An exposed phenylalanine on a helix sits at the centre of this site on a DUF3006 family protein from Natronomonas, and a 63-residue minibinder is modelled around it.

The target sequence is: MTLEGTYTGTVDRITGGTAVCLVEDDGETVAERRVPVEDLPAGTAAGDVCSFTFDGGTLVGIKASPERTAERRRRLRERFEALSEPLDGTQEENG

The starting binder is: RPVFQIPQPTPALRDEIFAELRAQSAKGRSITFESRDRDFLRSLLRYVRRRGLRIEVRVRLAQ

Predicted starting complex, target first:
Amino acid sequence: MTLEGTYTGTVDRITGGTAVCLVEDDGETVAERRVPVEDLPAGTAAGDVCSFTFDGGTLVGIKASPERTAERRRRLRERFEALSEPLDGTQEENG
Amino acid sequence: RPVFQIPQPTPALRDEIFAELRAQSAKGRSITFESRDRDFLRSLLRYVRRRGLRIEVRVRLAQ
């Protein structure tokens, strides 16, 4: 399947001037692309969500998606809060 | 029985989890993580200790 059009994706990591980007379709990673960091929108960091545009399987554009980045971080915080518990005065060492 | 299940975290997700540990540390919380990635679990415990975070982190190694 050749990628065509615009997809949501995540900048997974940045190492040695190269960003590894995970391209998503319907919530699933469908491709991985390595991109020079200078091709990313200014200020892009690992964990950020971007839109990736393909023409005939070739990556031709990357645009930041700050609203989707904030949504993803909010969902992580909500999950964290739902799964954590207040400490009490009675603490057992092996659960 | 809530356990934060992260079978194989990406580096970006790991860094976001570390940031959230810092944000939640002021509340005296307890959380358990489950993962197949042993090095990730060790890094969680080391991060909490090195930063002096006031959050209790327990870990479980998953199959």

That phenylalanine, target F80, is surrounded by binder F4, E20, L21, Q24, I31, F33 and I55. The binder's first strand and the preceding loop pair with the backbone of target E85 and L87, while the start of its first helix meets target D12 and R13. All structures and binding effects here are computed, and would need confirming by experiment.

The first variant combines A to P at position 12, L to F at position 21 and Q to L at position 24, and is predicted to bind worse than the start. Binder A12 shares a backbone hydrogen bond with target D12, which proline, lacking an amide hydrogen, may disrupt. The variant cannot be placed reliably, so crowding around target F80 is also possible.

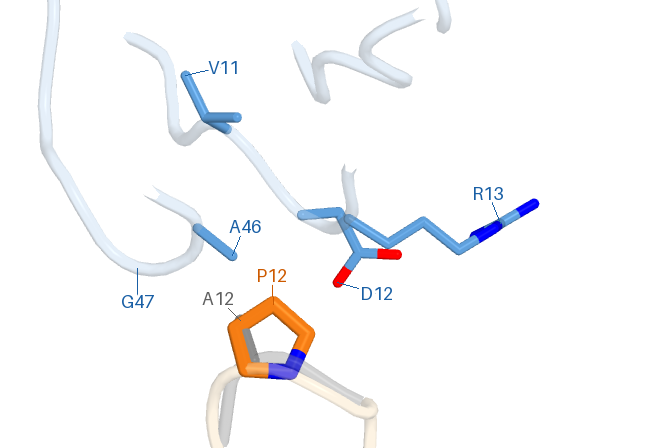
A to P at position 12, overlaid on the earlier pose near target D12 and R13, with the old side chain gray, the new one orange and target residues blue. The close-ups each come from a single predicted structure, whose polar contacts are dashed; the text follows the consensus of the predictions, so the two can differ.

With R to H at position 29 and R to V at position 58, the modelled interface deteriorates. Binder R29 hydrogen-bonds to the side chain and backbone of target S84, whereas R58 has no lasting contact. No dependable pose emerges, but histidine may be too short to replace arginine.

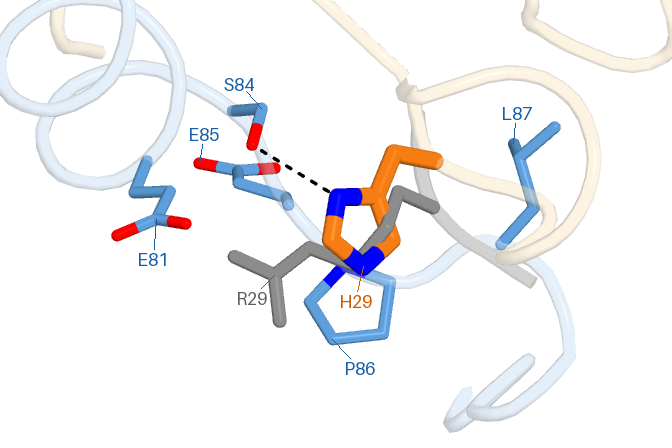
R to H at position 29, beside target S84, E85 and P86.

Changing A to L at position 12, L to M at position 13 and I to A at position 17 gives a poorer predicted binder, of uncertain placement. Binder L13 and I17 only graze target L76. Leucine might crowd target D12, or alanine might leave the binder's helix underpacked.

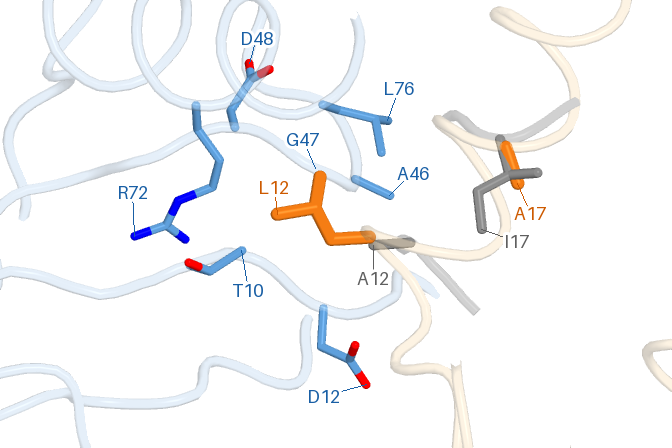
A to L at position 12 and I to A at position 17, overlaid on the earlier pose with target D12, G47 and L76.

A variant with Q to V at position 5, E to W at position 20 and D to S at position 37 underperforms in silico. Tryptophan cannot keep the salt bridge from binder E20 to target R77, a plausible cost, though there is no trustworthy pose to check.

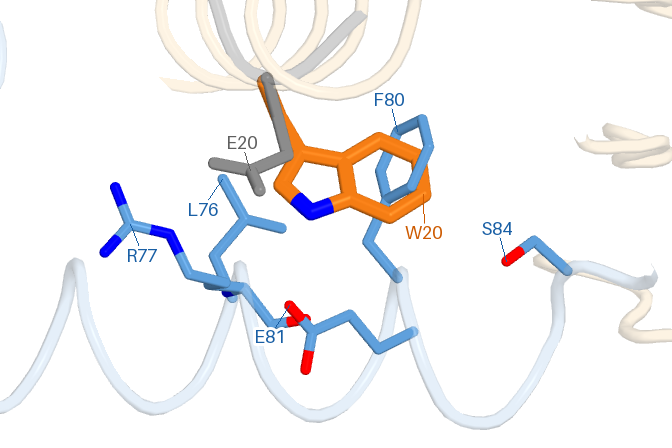
E to W at position 20, overlaid on the earlier pose near target R77 and F80.

The modelled interaction gets weaker with P to F at position 2, S to V at position 30 and S to A at position 35. Binder P2 rests on target L83, and S30 pairs with the backbone of target E85. Valine normally suits a strand, and with the binding mode unresolved the cause is unclear.

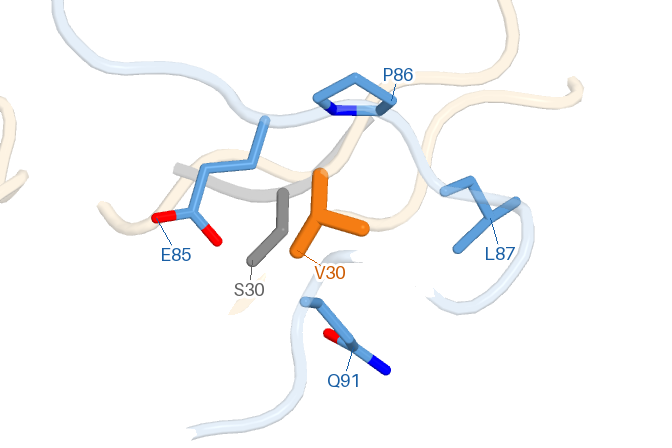
S to V at position 30, beside target E85 and L87.

Substituting R to S at position 1 and E to R at position 56 improves the modelled interface, making this the best design so far. Position 56 lies against target L87 before and after, and position 1 stays unengaged, so the contacts do not explain the gain.

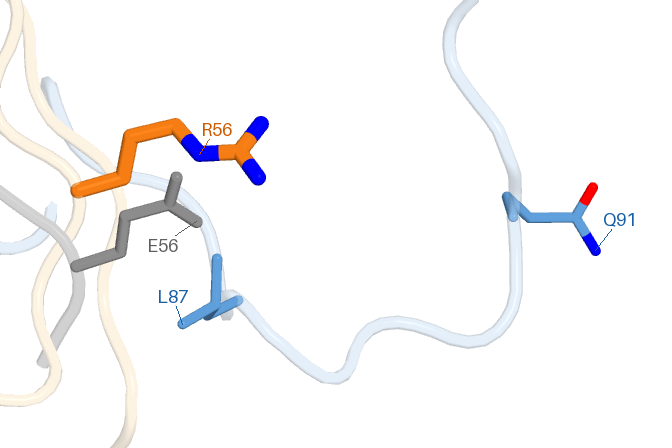
E to R at position 56, with target L87 and Q91.

On that background, F to M at position 4 with T to S at position 10 is predicted to bind worse. Methionine keeps target R79, F80 and L83 but loses L76. Serine gives up threonine's hydrogen bond to target D12 and its packing against L22, bonding instead to the backbone of target G27. Either loss could matter.

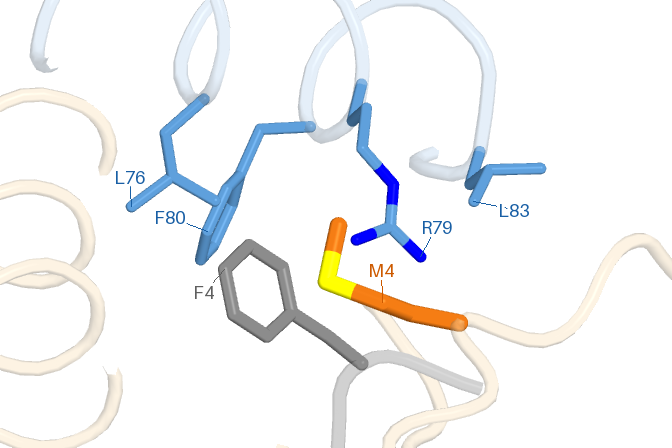
F to M at position 4, among target L76, R79, F80 and L83.

Combining F to M at position 4 with P to D at position 11 and D to S at position 37 gives a far better predicted binder, and all three are carried forward. Where binder P11 simply leans on target D12, D11 adds a backbone hydrogen bond to it and a salt bridge to target R13. These plausibly outweigh the nearby like charge of D12. Binder M4 again loses target L76 and S37 has no steady partner, so aspartate is the likeliest contributor, although it is not tested alone.

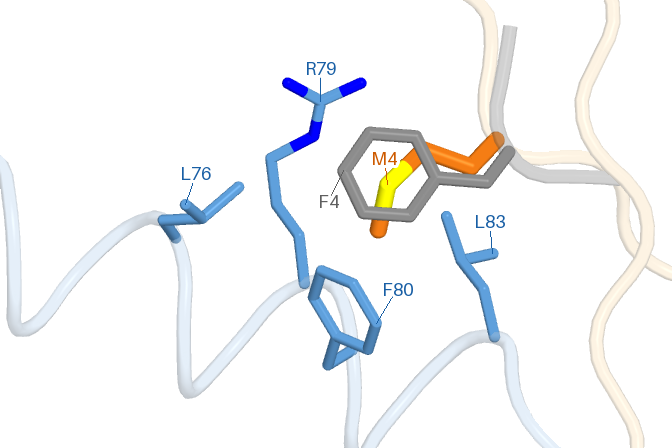
F to M at position 4, facing target L76, R79, F80 and L83.

With A to G at position 12, E to M at position 20 and R to N at position 29, the modelled interface deteriorates sharply from this best design so far. Binder positions 11 and 12 both lose their backbone hydrogen bonds to target D12, perhaps because glycine loosens the helix. Methionine forfeits the salt bridge to target R77, and asparagine bonds to the side chain of target S84 but not its backbone. New packing against target L76 and R73 apparently cannot compensate.

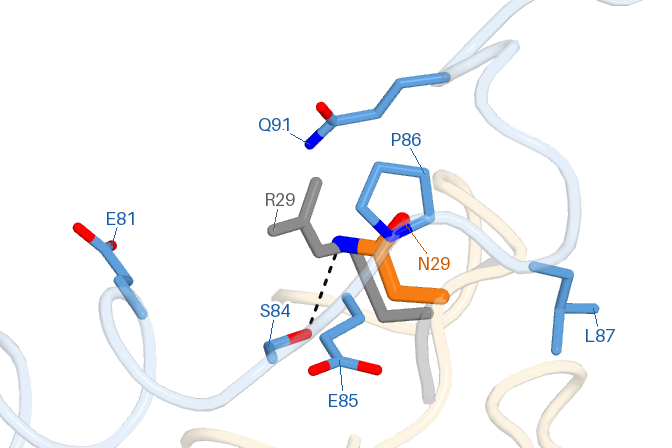
R to N at position 29, beside target S84, E85 and P86.

The variant carrying A to K at position 12, L to V at position 13 and S to L at position 30 is predicted to bind far worse. It has no convincing pose. Although lysine might seem to complement target D12, the spot occupied by binder A12 may be too tight, and valine also suits helices poorly.

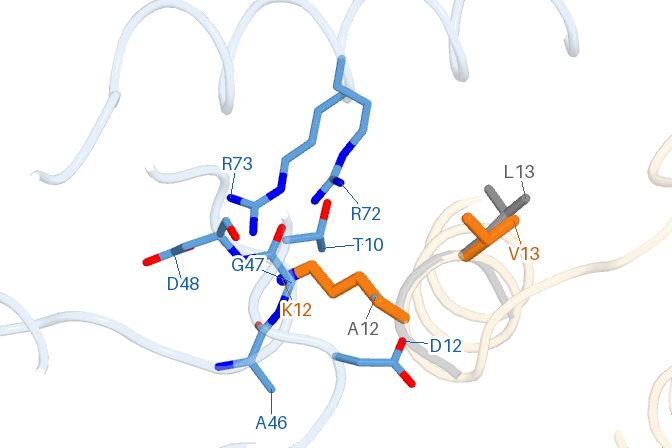
A to K at position 12 and L to V at position 13, overlaid on the earlier pose near target D12, G47 and R73.

After P to L at position 7, E to A at position 16 and A to G at position 26, the modelled interaction gets stronger, and this becomes the best design so far. Binder E16 had a salt bridge to target R73, while A16 merely brushes L76, and positions 7 and 26 make no consistent contact. Alanine may stabilise the helix, but the contacts themselves offer no explanation.

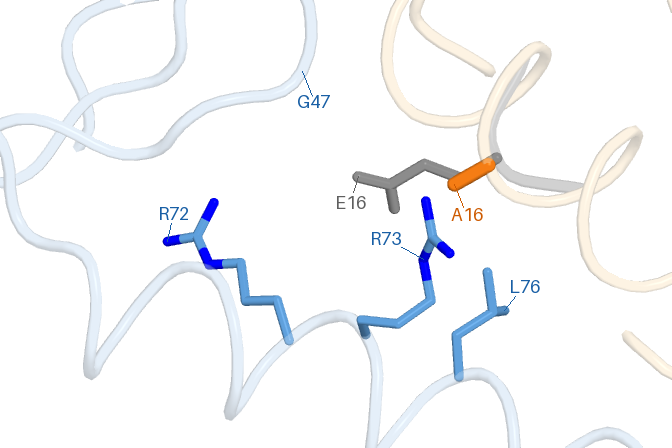
E to A at position 16, near target R73 and L76.

Against that design, A to M at position 12, E to K at position 20 and I to F at position 31 greatly underperform in silico. The complex is no longer well defined. Binder E20 lies against target L76, R77 and F80, so lysine could be repelled by R77, while the larger residues at 12 and 31 could crowd target D12 and F80.

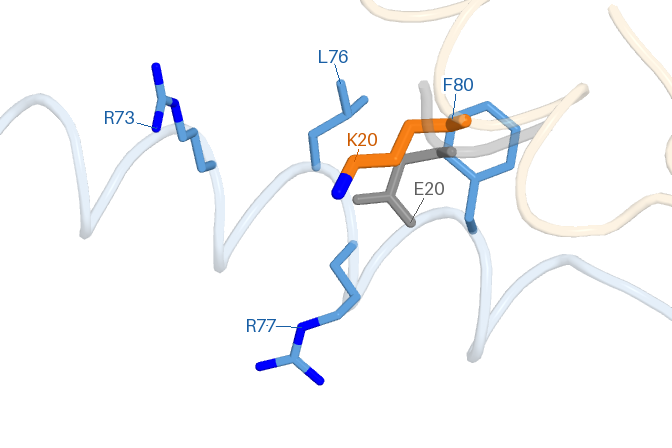
E to K at position 20, with target L76, R77 and F80.

Pairing A to L at position 16 with I to A at position 31 yields a much poorer predicted binder. Binder I31 nestles against target F80 and S84, and alanine would probably leave a cavity there. Without a reliable pose, an effect of the leucine cannot be excluded.

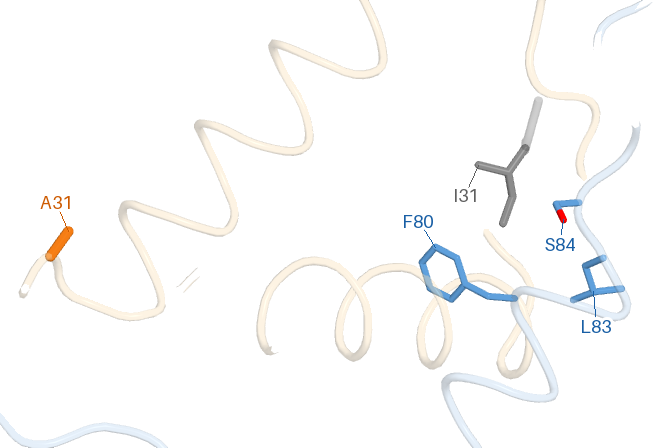
I to A at position 31, overlaid on the earlier pose with target F80, L83 and S84.

With I to K at position 6 and R to Y at position 29, the modelled interaction gets much weaker. Tyrosine lies along target S84, E85 and P86 but lacks arginine's hydrogen bonds to S84, and binder I31 also loses touch with S84. Binder S30 gains a bond to the target E85 backbone, while position 6 loses a glancing contact with target R79. The missing arginine bonds look the likelier cause.

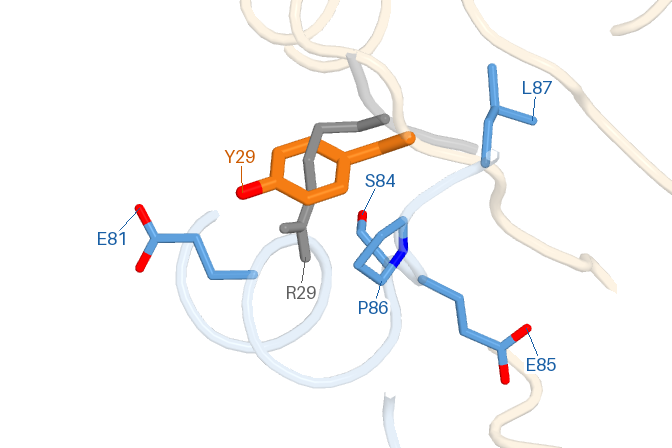
R to Y at position 29, beside target S84, E85 and P86.

A variant with M to F at position 4, D to P at position 11 and E to W at position 20 is predicted to bind far worse. Its position on the target is uncertain, but proline cannot form the salt bridge to target R13, and tryptophan may be too bulky beside target R77 and F80.

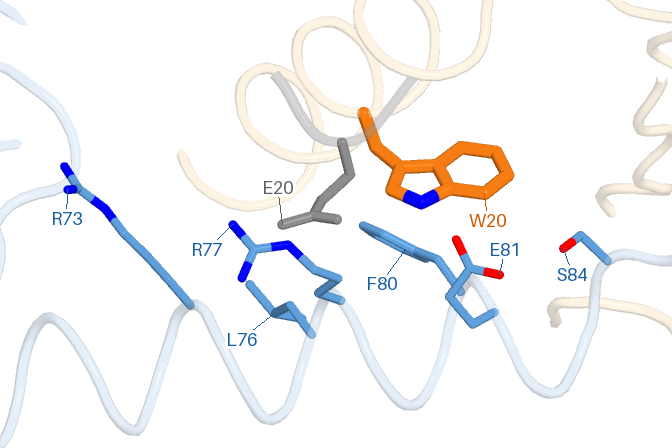
E to W at position 20, near target L76, R77 and F80.

Introducing M to E at position 4, A to L at position 16 and I to N at position 31 makes the modelled interface deteriorate severely. Binder M4 and I31 both cover target F80. No clear pose results, but burying a carboxylate and an amide against that ring would probably be costly.

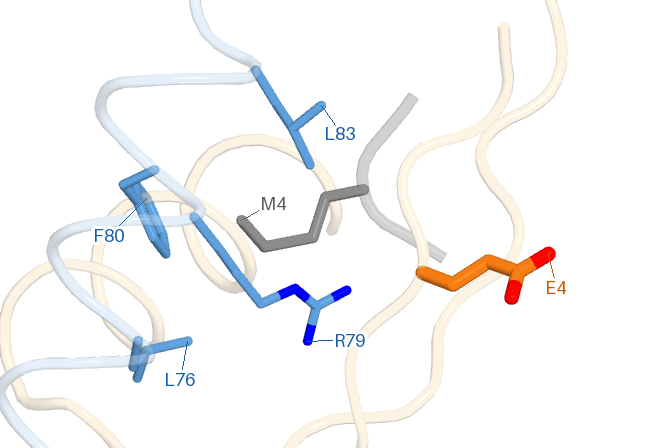
M to E at position 4, overlaid on the earlier pose with target R79, F80 and L83.

The combination of V to Y at position 3, Q to W at position 5 and I to L at position 17 underperforms in silico. Position 5 loses its backbone hydrogen bond to target R79, leucine keeps target L76 but misses F80, and tyrosine, like valine, only skims target L83. Gains elsewhere, including binder Q24 against target F80, seem insufficient to offset those losses.

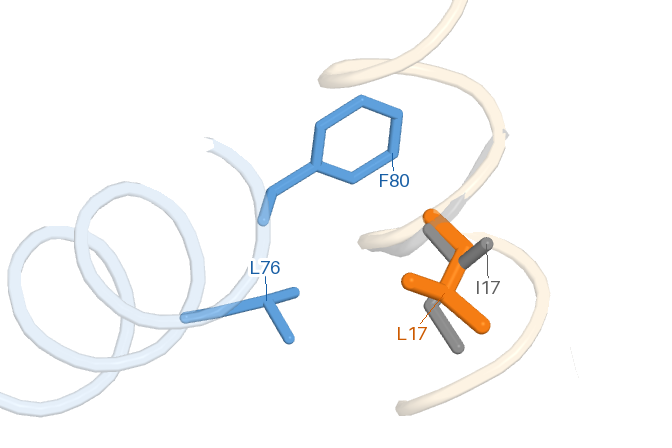
I to L at position 17, with target L76 and F80.

The best design overall is therefore the variant that introduced L7, A16 and G26, retaining S1, R56, M4, D11 and S37 from earlier steps. It is predicted to bind far better than the start, with a confidently modelled interface.

Its sequence is: SPVMQILQPTDALRDAIFAELRAQSGKGRSITFESRSRDFLRSLLRYVRRRGLRIRVRVRLAQ

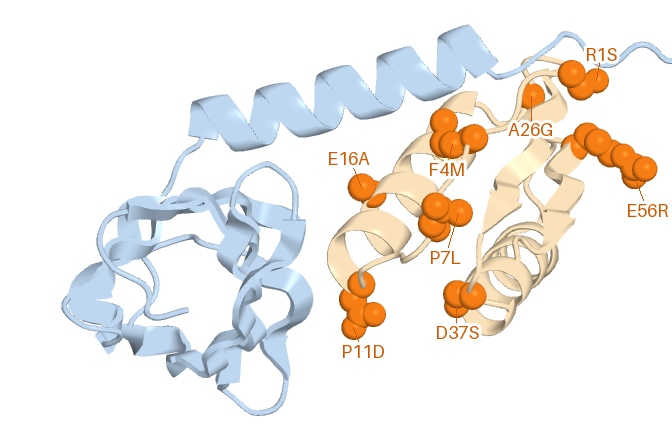
The final complex, with the target pale blue, the binder pale orange and side chains that differ from the start as orange spheres.

Because substitutions came in groups, preferences at single positions remain inferences. The predictions favor a largely nonpolar cradle for target L76, F80 and L83, built from binder P2, M4, L13, I17, L21, I31 and F33, with E20 beside target R77. On one flank they favor an aspartate at binder position 11 for target R13, with T10 against target L22 and a small alanine at 12 against target D12. On the other they favor an arginine at 29 that hydrogen-bonds to target S84. Backbone bonds from binder Q5, G28 and S30 to target R79, L87 and E85, respectively, complete the interface. They disfavor proline, glycine or bulk at binder position 12, tryptophan or positive charge at 20, replacing the arginine at 29, and small or polar side chains at 31 or a charge at 4, where the binder covers target F80.